Client: The target is a bacterial YdhG-like domain-containing protein: MADDSDVTAFLATVPDAQRRADAERLCELAAEVTGAPPALWSGSIIGFGSHHYRYESGREGDTPAIGFSPRKAALVLYYLPDDESLRARLGSHTTGKGCVYVKRLADVDEEVLGELIRAAFQTRNVT

The starting nanobody, numbered sequentially along its chain, is: EVQLVESGGGLVQAGGSLRLSCVASGITISNDLMAWYRQPPGNERDWVATIDDDGTYLADSVKGRFTVSRDNAKNTLYLQMNSLEPEDTATYYCWDLYYLIWGQGTLVTVSS

Folding the sequences together gives this model.
Amino acid sequence: MADDSDVTAFLATVPDAQRRADAERLCELAAEVTGAPPALWSGSIIGFGSHHYRYESGREGDTPAIGFSPRKAALVLYYLPDDESLRARLGSHTTGKGCVYVKRLADVDEEVLGELIRAAFQTRNVT
Amino acid sequence: EVQLVESGGGLVQAGGSLRLSCVASGITISNDLMAWYRQPPGNERDWVATIDDDGTYLADSVKGRFTVSRDNAKNTLYLQMNSLEPEDTATYYCWDLYYLIWGQGTLVTVSS
Repeated sequence: MADDSDVTAFLATVPDAQRRADAERLCELAAEVTGAPPALWSGSIIGFGSHHYRYESGREGDTPAIGFSPRKAALVLYYLPDDESLRARLGSHTTGKGCVYVKRLADVDEEVLGELIRAAFQTRNVT
Repeated sequence: EVQLVESGGGLVQAGGSLRLSCVASGITISNDLMAWYRQPPGNERDWVATIDDDGTYLADSVKGRFTVSRDNAKNTLYLQMNSLEPEDTATYYCWDLYYLIWGQGTLVTVSS
């Protein structure tokens, strides 16, 4: 996969300065908690680690073990576990299909977010 | 139950155009991060294009030639391919991030 230079270039394209700063901080937090370097997946997902899947048909692919996208309305985090206790302590967020939306990183508890990220990475990452 | 079905592939001369479709059933794709990948014969799958709520993203090799879009009313993802080159020959697959599913693929052959 690409080194973190692709991630740096991608973050520079995020037009809203506050979203960009939050994405940079989230990238630092996730890298610290997982011990994995950031990589750009599918052109728009900043991912950490790798998760492999295979269908019964024999088709297969990879996703990041944990990842996020700095989208216009929110930071979107993918693959966070369904831990209701931790999510209740996270702070302001909403949920969608397989994802968690955070408008401002300041709205959440970064230690709780770090625990959610670590749990996802430990469960999903293939070494 | 959940399916993605690609279509629109075929044989085309270099410089030509094709529009690929990916019809989803069993899900609503309007907010999903979805992507197009292609697999040239005997090679690994390469990322081509991604669409999400904010916009579209294209691989460098196809920028200026390909456009990705979706029609929520038809639950369909599109890839418009213009100025096709022989190196664009591949089986094209659509992919949905949330469901981690691929379609069966549609073959595009670009002759010189």

Consultant: Every structure and outcome here comes from comparing computed models of the complex, and none is measured.

Client: Trial 1 makes D52T, Y57R and L97M. Binder Asp52 grazes target Ser44 and Arg71, Tyr57 rests against Phe10, Gly43 and Ser44, and Leu97 against Ile45 and Tyr78. What happens?

Consultant: Predicted affinity rises, and this becomes the working design. Thr52 leans on target Arg71, Arg57 hydrogen-bonds to the Gly43 backbone, and Met97 adds Tyr79 to leucine's contacts. Flexible methionine may fit that hydrophobic patch better, but no mutation can be credited separately.

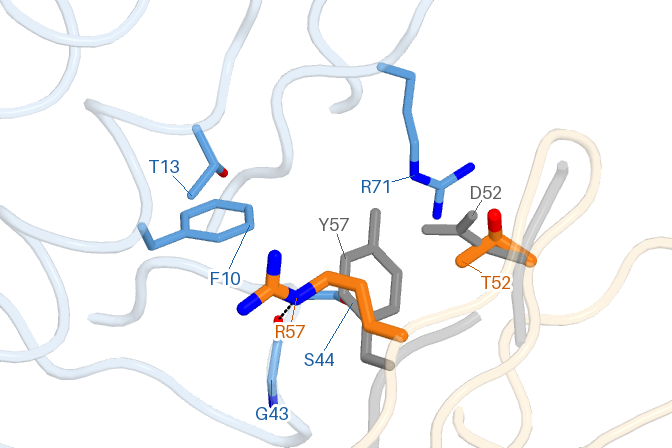
Y57R and D52T near target Phe10, Gly43, Ser44 and Arg71, with old side chains gray, new ones orange and target residues blue. These views use one predicted model apiece and draw its polar contacts as dashes; some don't hold up in repeat predictions, and the text doesn't count them.

Client: Trial 2 is Y98N, in CDR3, where the tyrosine lies against target Lys97 and Gly98.

Consultant: It is predicted to be neutral, so Tyr98 stays. Asparagine still touches target Lys97 and hydrogen-bonds to its backbone, perhaps an even trade for the ring's packing.

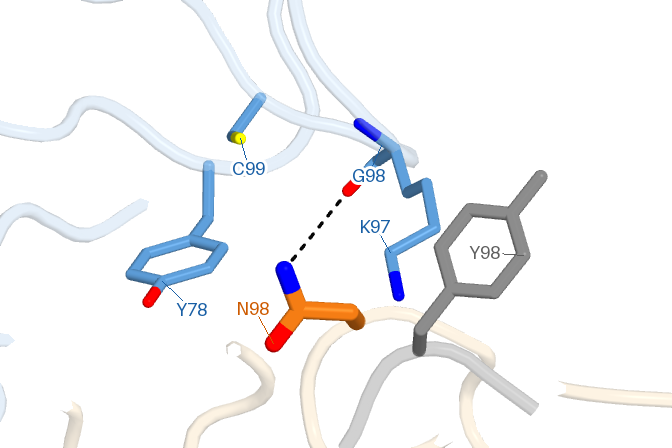
Y98N beside target Lys97 and Gly98.

Client: Trial 3 combines T52D, L58Y and L100G. Binder Thr52 touches target Arg71, Leu58 has no lasting contact, and Leu100 meets target Tyr53 and Thr63 while its backbone bonds to Tyr55.

Consultant: The combination is predicted to be beneficial, and all three are carried forward. The restored Asp52 forms a salt bridge with target Arg71, Gly100 pairs backbone to backbone with target Asp62, and Tyr58 stays off the interface. Charge pairing and a more pliable CDR3 may outweigh the hydrogen bonds lost elsewhere.

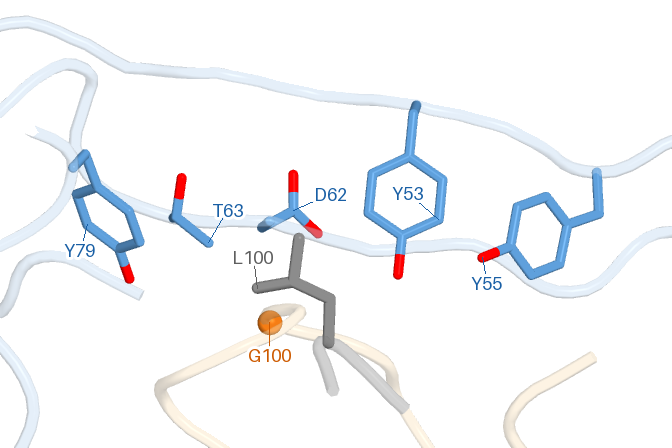
L100G among target Tyr53, Tyr55, Asp62 and Thr63.

Client: What about L33Y, M97Y and Y98F in trial 4? Leu33, in CDR1, touches target Ile45. Met97 sits against Ile45, Tyr78 and Tyr79, and Tyr98 against Lys97 and Gly98.

Consultant: Predicted affinity falls sharply. The binder cannot be placed reliably, so there are no new contacts to interpret. Two bulky rings may crowd the space around target Ile45.

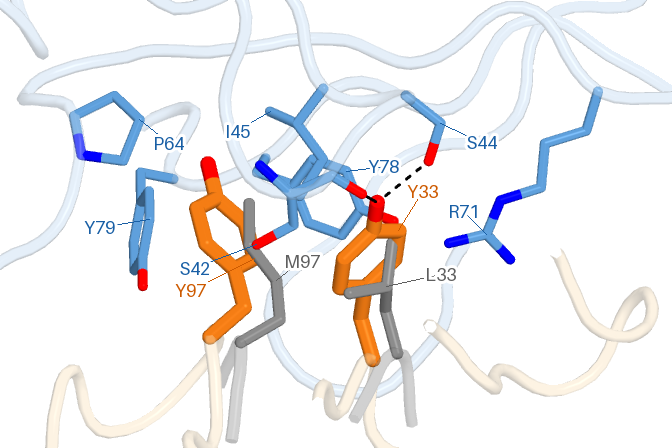
M97Y and L33Y around target Ile45, Tyr78 and Tyr79.

Client: Trial 5 brings D52S, R57T and Y98D. Binder Asp52 pairs with target Arg71, Arg57 now only brushes Gly43 and Ser44, and Tyr98 covers Lys97 and Gly98.

Consultant: This design is predicted to bind far worse. Ser52 loses the salt bridge, and Thr57 just skims target Ser42. The binder shifts, with Asp98 now pairing with target Arg71 and hydrogen-bonding to Tyr78. Moving the negative charge from CDR2 to CDR3 may draw the binder into a poorer position.

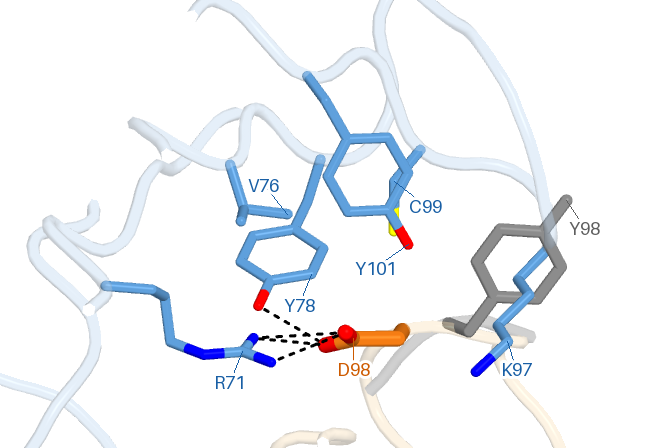
Y98D near target Arg71, Tyr78 and Cys99, with the old binder laid onto the new pose.

Client: Trial 6 is R57K alone, at the CDR2 arginine that lightly touches target Gly43 and Ser44.

Consultant: Predicted affinity is about unchanged, and Arg57 remains. Lysine makes similarly faint contact with those residues and target Phe10, so either long, positive side chain seems acceptable.

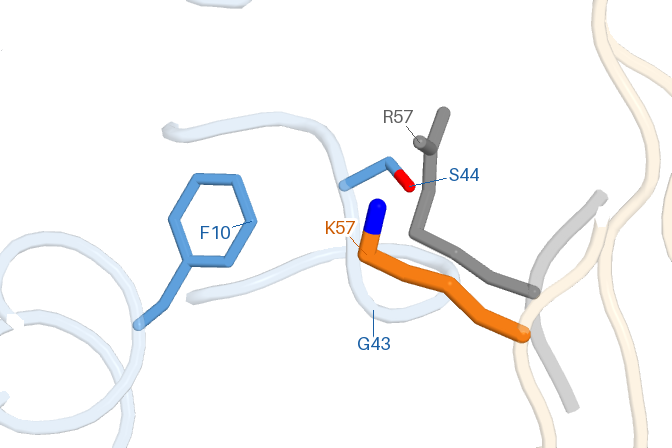
R57K beside target Phe10, Gly43 and Ser44.

Client: Trial 7 makes L33S, D53L and R57T. Binder Leu33 contacts target Ile45, Asp53 has a salt bridge to Arg71, and Arg57 grazes Gly43 and Ser44.

Consultant: Together they are predicted to be strongly deleterious. Ser33 scarcely reaches target Ile45, neither Leu53 nor Thr57 holds a contact, and binder Asp52 and Asp54 lose some packing too. The likely cost is giving up a hydrophobic contact and a charge pair at once.

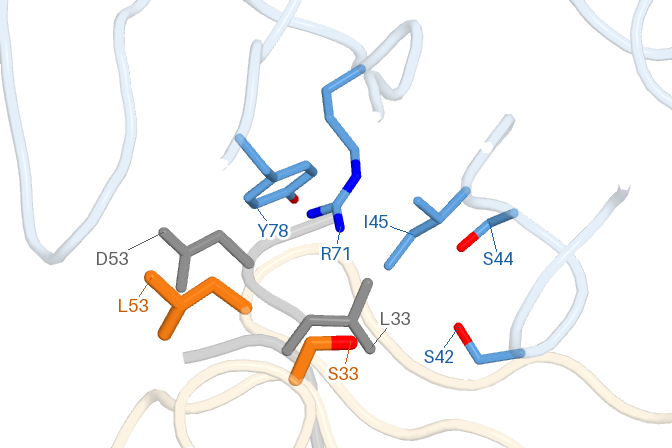
L33S and D53L near target Ile45 and Arg71.

Client: Trial 8 restores starting residues with R57Y, M97L and G100L. Binder Arg57 skims target Gly43 and Ser44, Met97 meets Ile45, Tyr78 and Tyr79, and Gly100 bonds to the Asp62 backbone.

Consultant: Predicted affinity falls a long way. Tyr57 rests on target Ser44. Leu97 keeps methionine's neighbours but loses a backbone hydrogen bond to target Tyr79, while Leu100 exchanges Asp62 for Tyr53, Tyr55, Thr63 and Tyr79. How the CDR3 backbone sits may matter more than added side-chain contact.

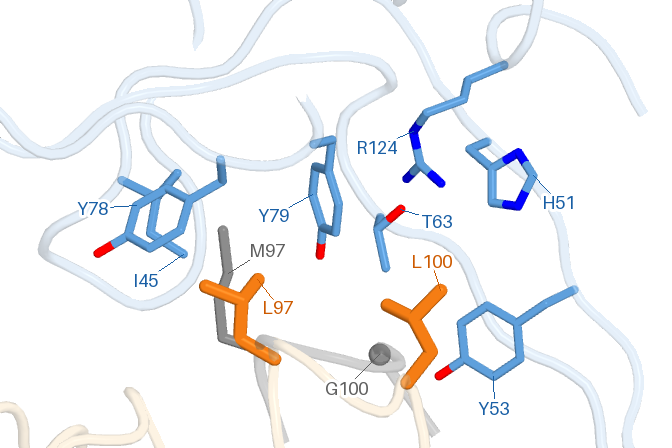
G100L and M97L among target Ile45, Tyr53, Thr63 and Tyr79.

Client: In trial 9 we have D53N, Y99F and G100L. Binder Asp53 pairs with target Arg71, and the backbones of Tyr99 and Gly100 bond to target Tyr53 and Asp62, respectively.

Consultant: It is predicted to bind much worse. Uncharged Asn53 has no steady partner. The Phe99 backbone bonds to target Tyr55, and Leu100 leaves target Asp62 for Tyr53 and Thr63. Both the missing salt bridge and the rearranged loop could contribute, echoing trials 7 and 8.

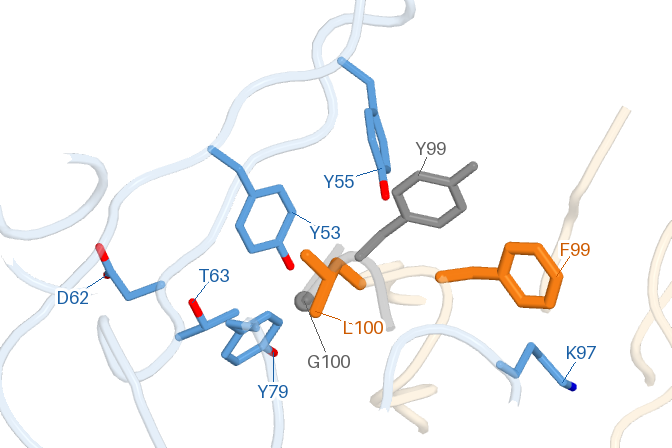
G100L and Y99F near target Tyr53, Tyr55, Asp62 and Thr63.

Client: How does trial 10 fare, with I27Y, L33I and D54G? Binder Ile27 touches target Lys97, Leu33 touches Ile45, and Asp54 lies against Arg71 and Lys72, bonding to the latter's backbone.

Consultant: The set is predicted to be deleterious. Ile33 keeps target Ile45 and adds Arg71, but Tyr27 and Gly54 both disengage. Those losses seem the likelier cause, although the isoleucine is not tested alone.

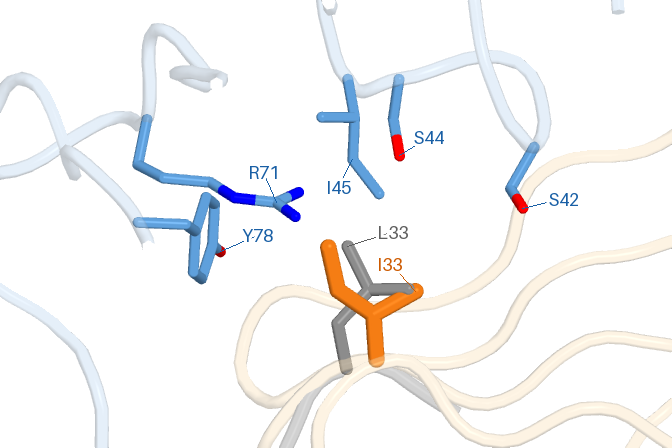
L33I beside target Ile45 and Arg71.

Client: Trial 11 is T50N. This CDR2 threonine hydrogen-bonds to the backbone of target Ser42.

Consultant: Predicted affinity falls. Asn50 keeps that bond and adds one to target Ser44, while binder Glu1 loses its contact with target Tyr55. The contacts don't readily explain the decline.

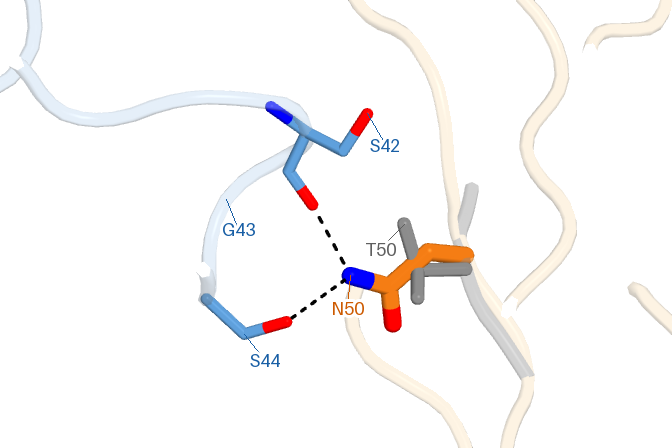
T50N next to target Ser42, Gly43 and Ser44.

Client: And trial 12, N31D? That CDR1 asparagine has no stable contact with the target.

Consultant: The mutation is predicted to be neutral and is not kept. Asp31 finds no partner either, which probably explains why its charge matters little.

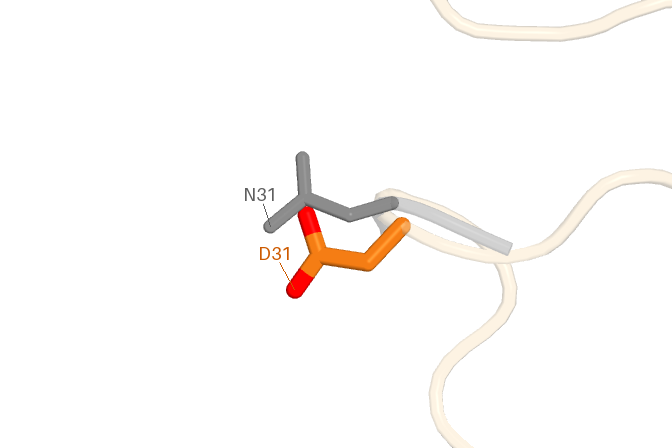
N31D, with no target residue close enough to be drawn.

Client: Trial 13 makes I27V, D54N and I101L. Binder Ile27 contacts target Lys97, Asp54 engages Arg71 and Lys72, and Ile101, in CDR3, sits against Tyr55 and Arg59.

Consultant: These modest chemical changes are predicted to be highly deleterious. Val27 no longer reaches the target, Asn54 retains only Arg71, and Leu101 only Tyr55. Small losses of reach, charge and shape may add up.

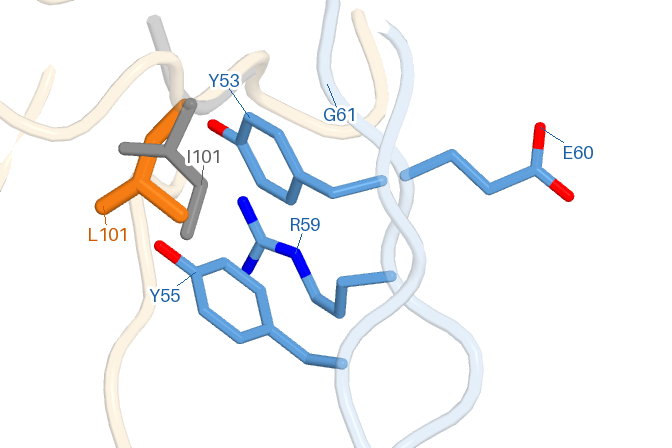
I101L near target Tyr55 and Arg59.

Client: Trial 14 applies Y98N to the current working design. Tyr98 still lies against target Lys97 and Gly98.

Consultant: This time it is predicted to bind better, and Asn98 joins the working design. It again hydrogen-bonds to the backbone of target Lys97. The backbone of binder Ser30 also bonds to that lysine, and Trp95 gains contact with target Thr63 and Pro64. Only Asp52, Tyr58 and Gly100 distinguish this from trial 2, so the benefit appears to depend on that background, possibly through the nearby glycine.

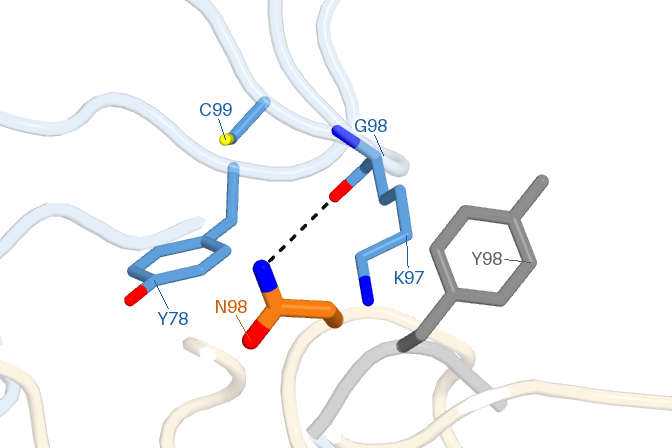
Y98N beside target Tyr78, Lys97 and Gly98.

Client: Trial 15 is M97R. The methionine now nestles among target Ile45, Pro64, Tyr78 and Tyr79.

Consultant: Predicted affinity falls steeply, and no dependable binding arrangement emerges. This single mutation suggests that the largely hydrophobic site cannot accommodate a longer, charged side chain.

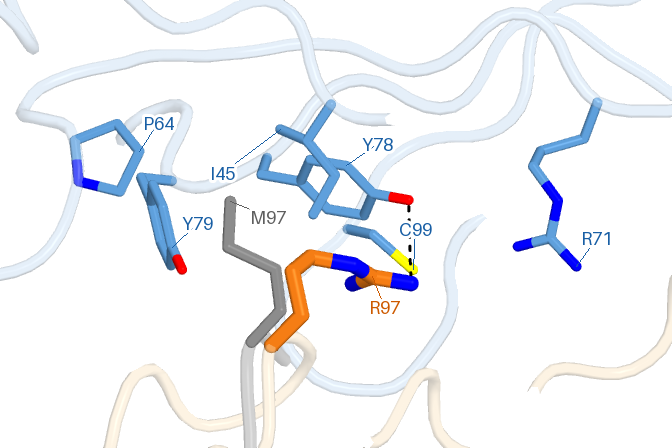
M97R among target Ile45, Pro64, Tyr78 and Tyr79.

Client: Trial 16 combines T50V, D54R and N98R. The old residues hydrogen-bond to the backbones of target Ser42, Lys72 and Lys97, respectively.

Consultant: The design is predicted to bind far worse. Those bonds all disappear, leaving Val50 against target Ser42, Arg54 against Phe10, and Arg98 against Lys97 and Cys99. Binder Thr28, Ser30 and Asp32 also lose their bonds to target Lys97. The new arginines may be repelled by the target's positive residues.

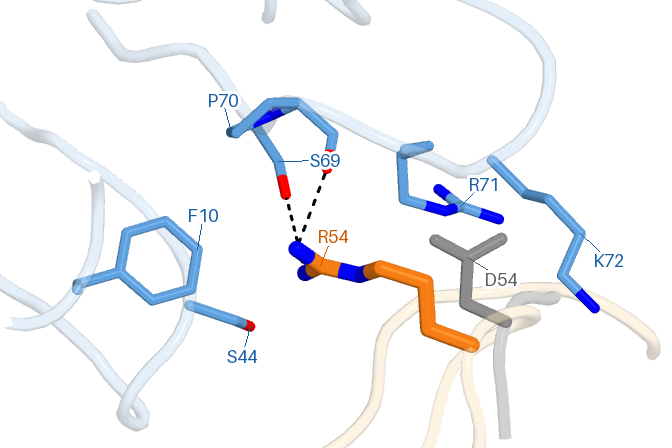
D54R near target Phe10, Arg71 and Lys72.

Client: Which design comes out best overall?

Consultant: The working design from trial 14 is predicted to bind far better than the start, with a confidently modelled interface. It carries Y57R, L58Y, L97M, Y98N and L100G: EVQLVESGGGLVQAGGSLRLSCVASGITISNDLMAWYRQPPGNERDWVATIDDDGTRYADSVKGRFTVSRDNAKNTLYLQMNSLEPEDTATYYCWDMNYGIWGQGTLVTVSS

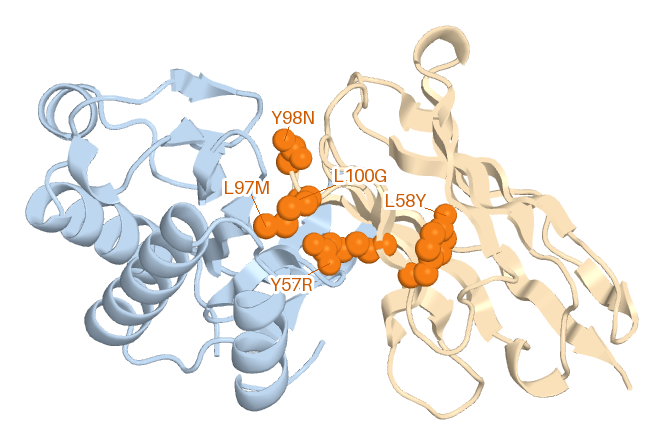
The whole final complex, with the target pale blue, the binder pale orange and side chains that differ from the start as orange spheres.

Client: What does this target want from a binder?

Consultant: The predictions favor aspartates at binder positions 52, 53 and 54, facing target Arg71 and Lys72, and polar partners for target Lys97 from Thr28, Ser30, Asp32 and Asn98. Around target Ile45, they favor the hydrophobic Leu33 and flexible Met97, with the unchanged Trp95 alongside. Glycine appears to suit binder position 100, while Asn98 helps only in the later background. Binder Tyr37, Trp47 and Thr50 hold target Ser42, and Ile101 rests on target Tyr55. Positions 31 and 57 tolerate the similar residues tried.

The predictions argue most directly against arginine at binder position 97 and asparagine at 50. Combined mutations also caution against removing the CDR2 negative charges, placing rings at 33 and 97, returning leucine to 100, or bringing positive charge near target Arg71, Lys72 and Lys97.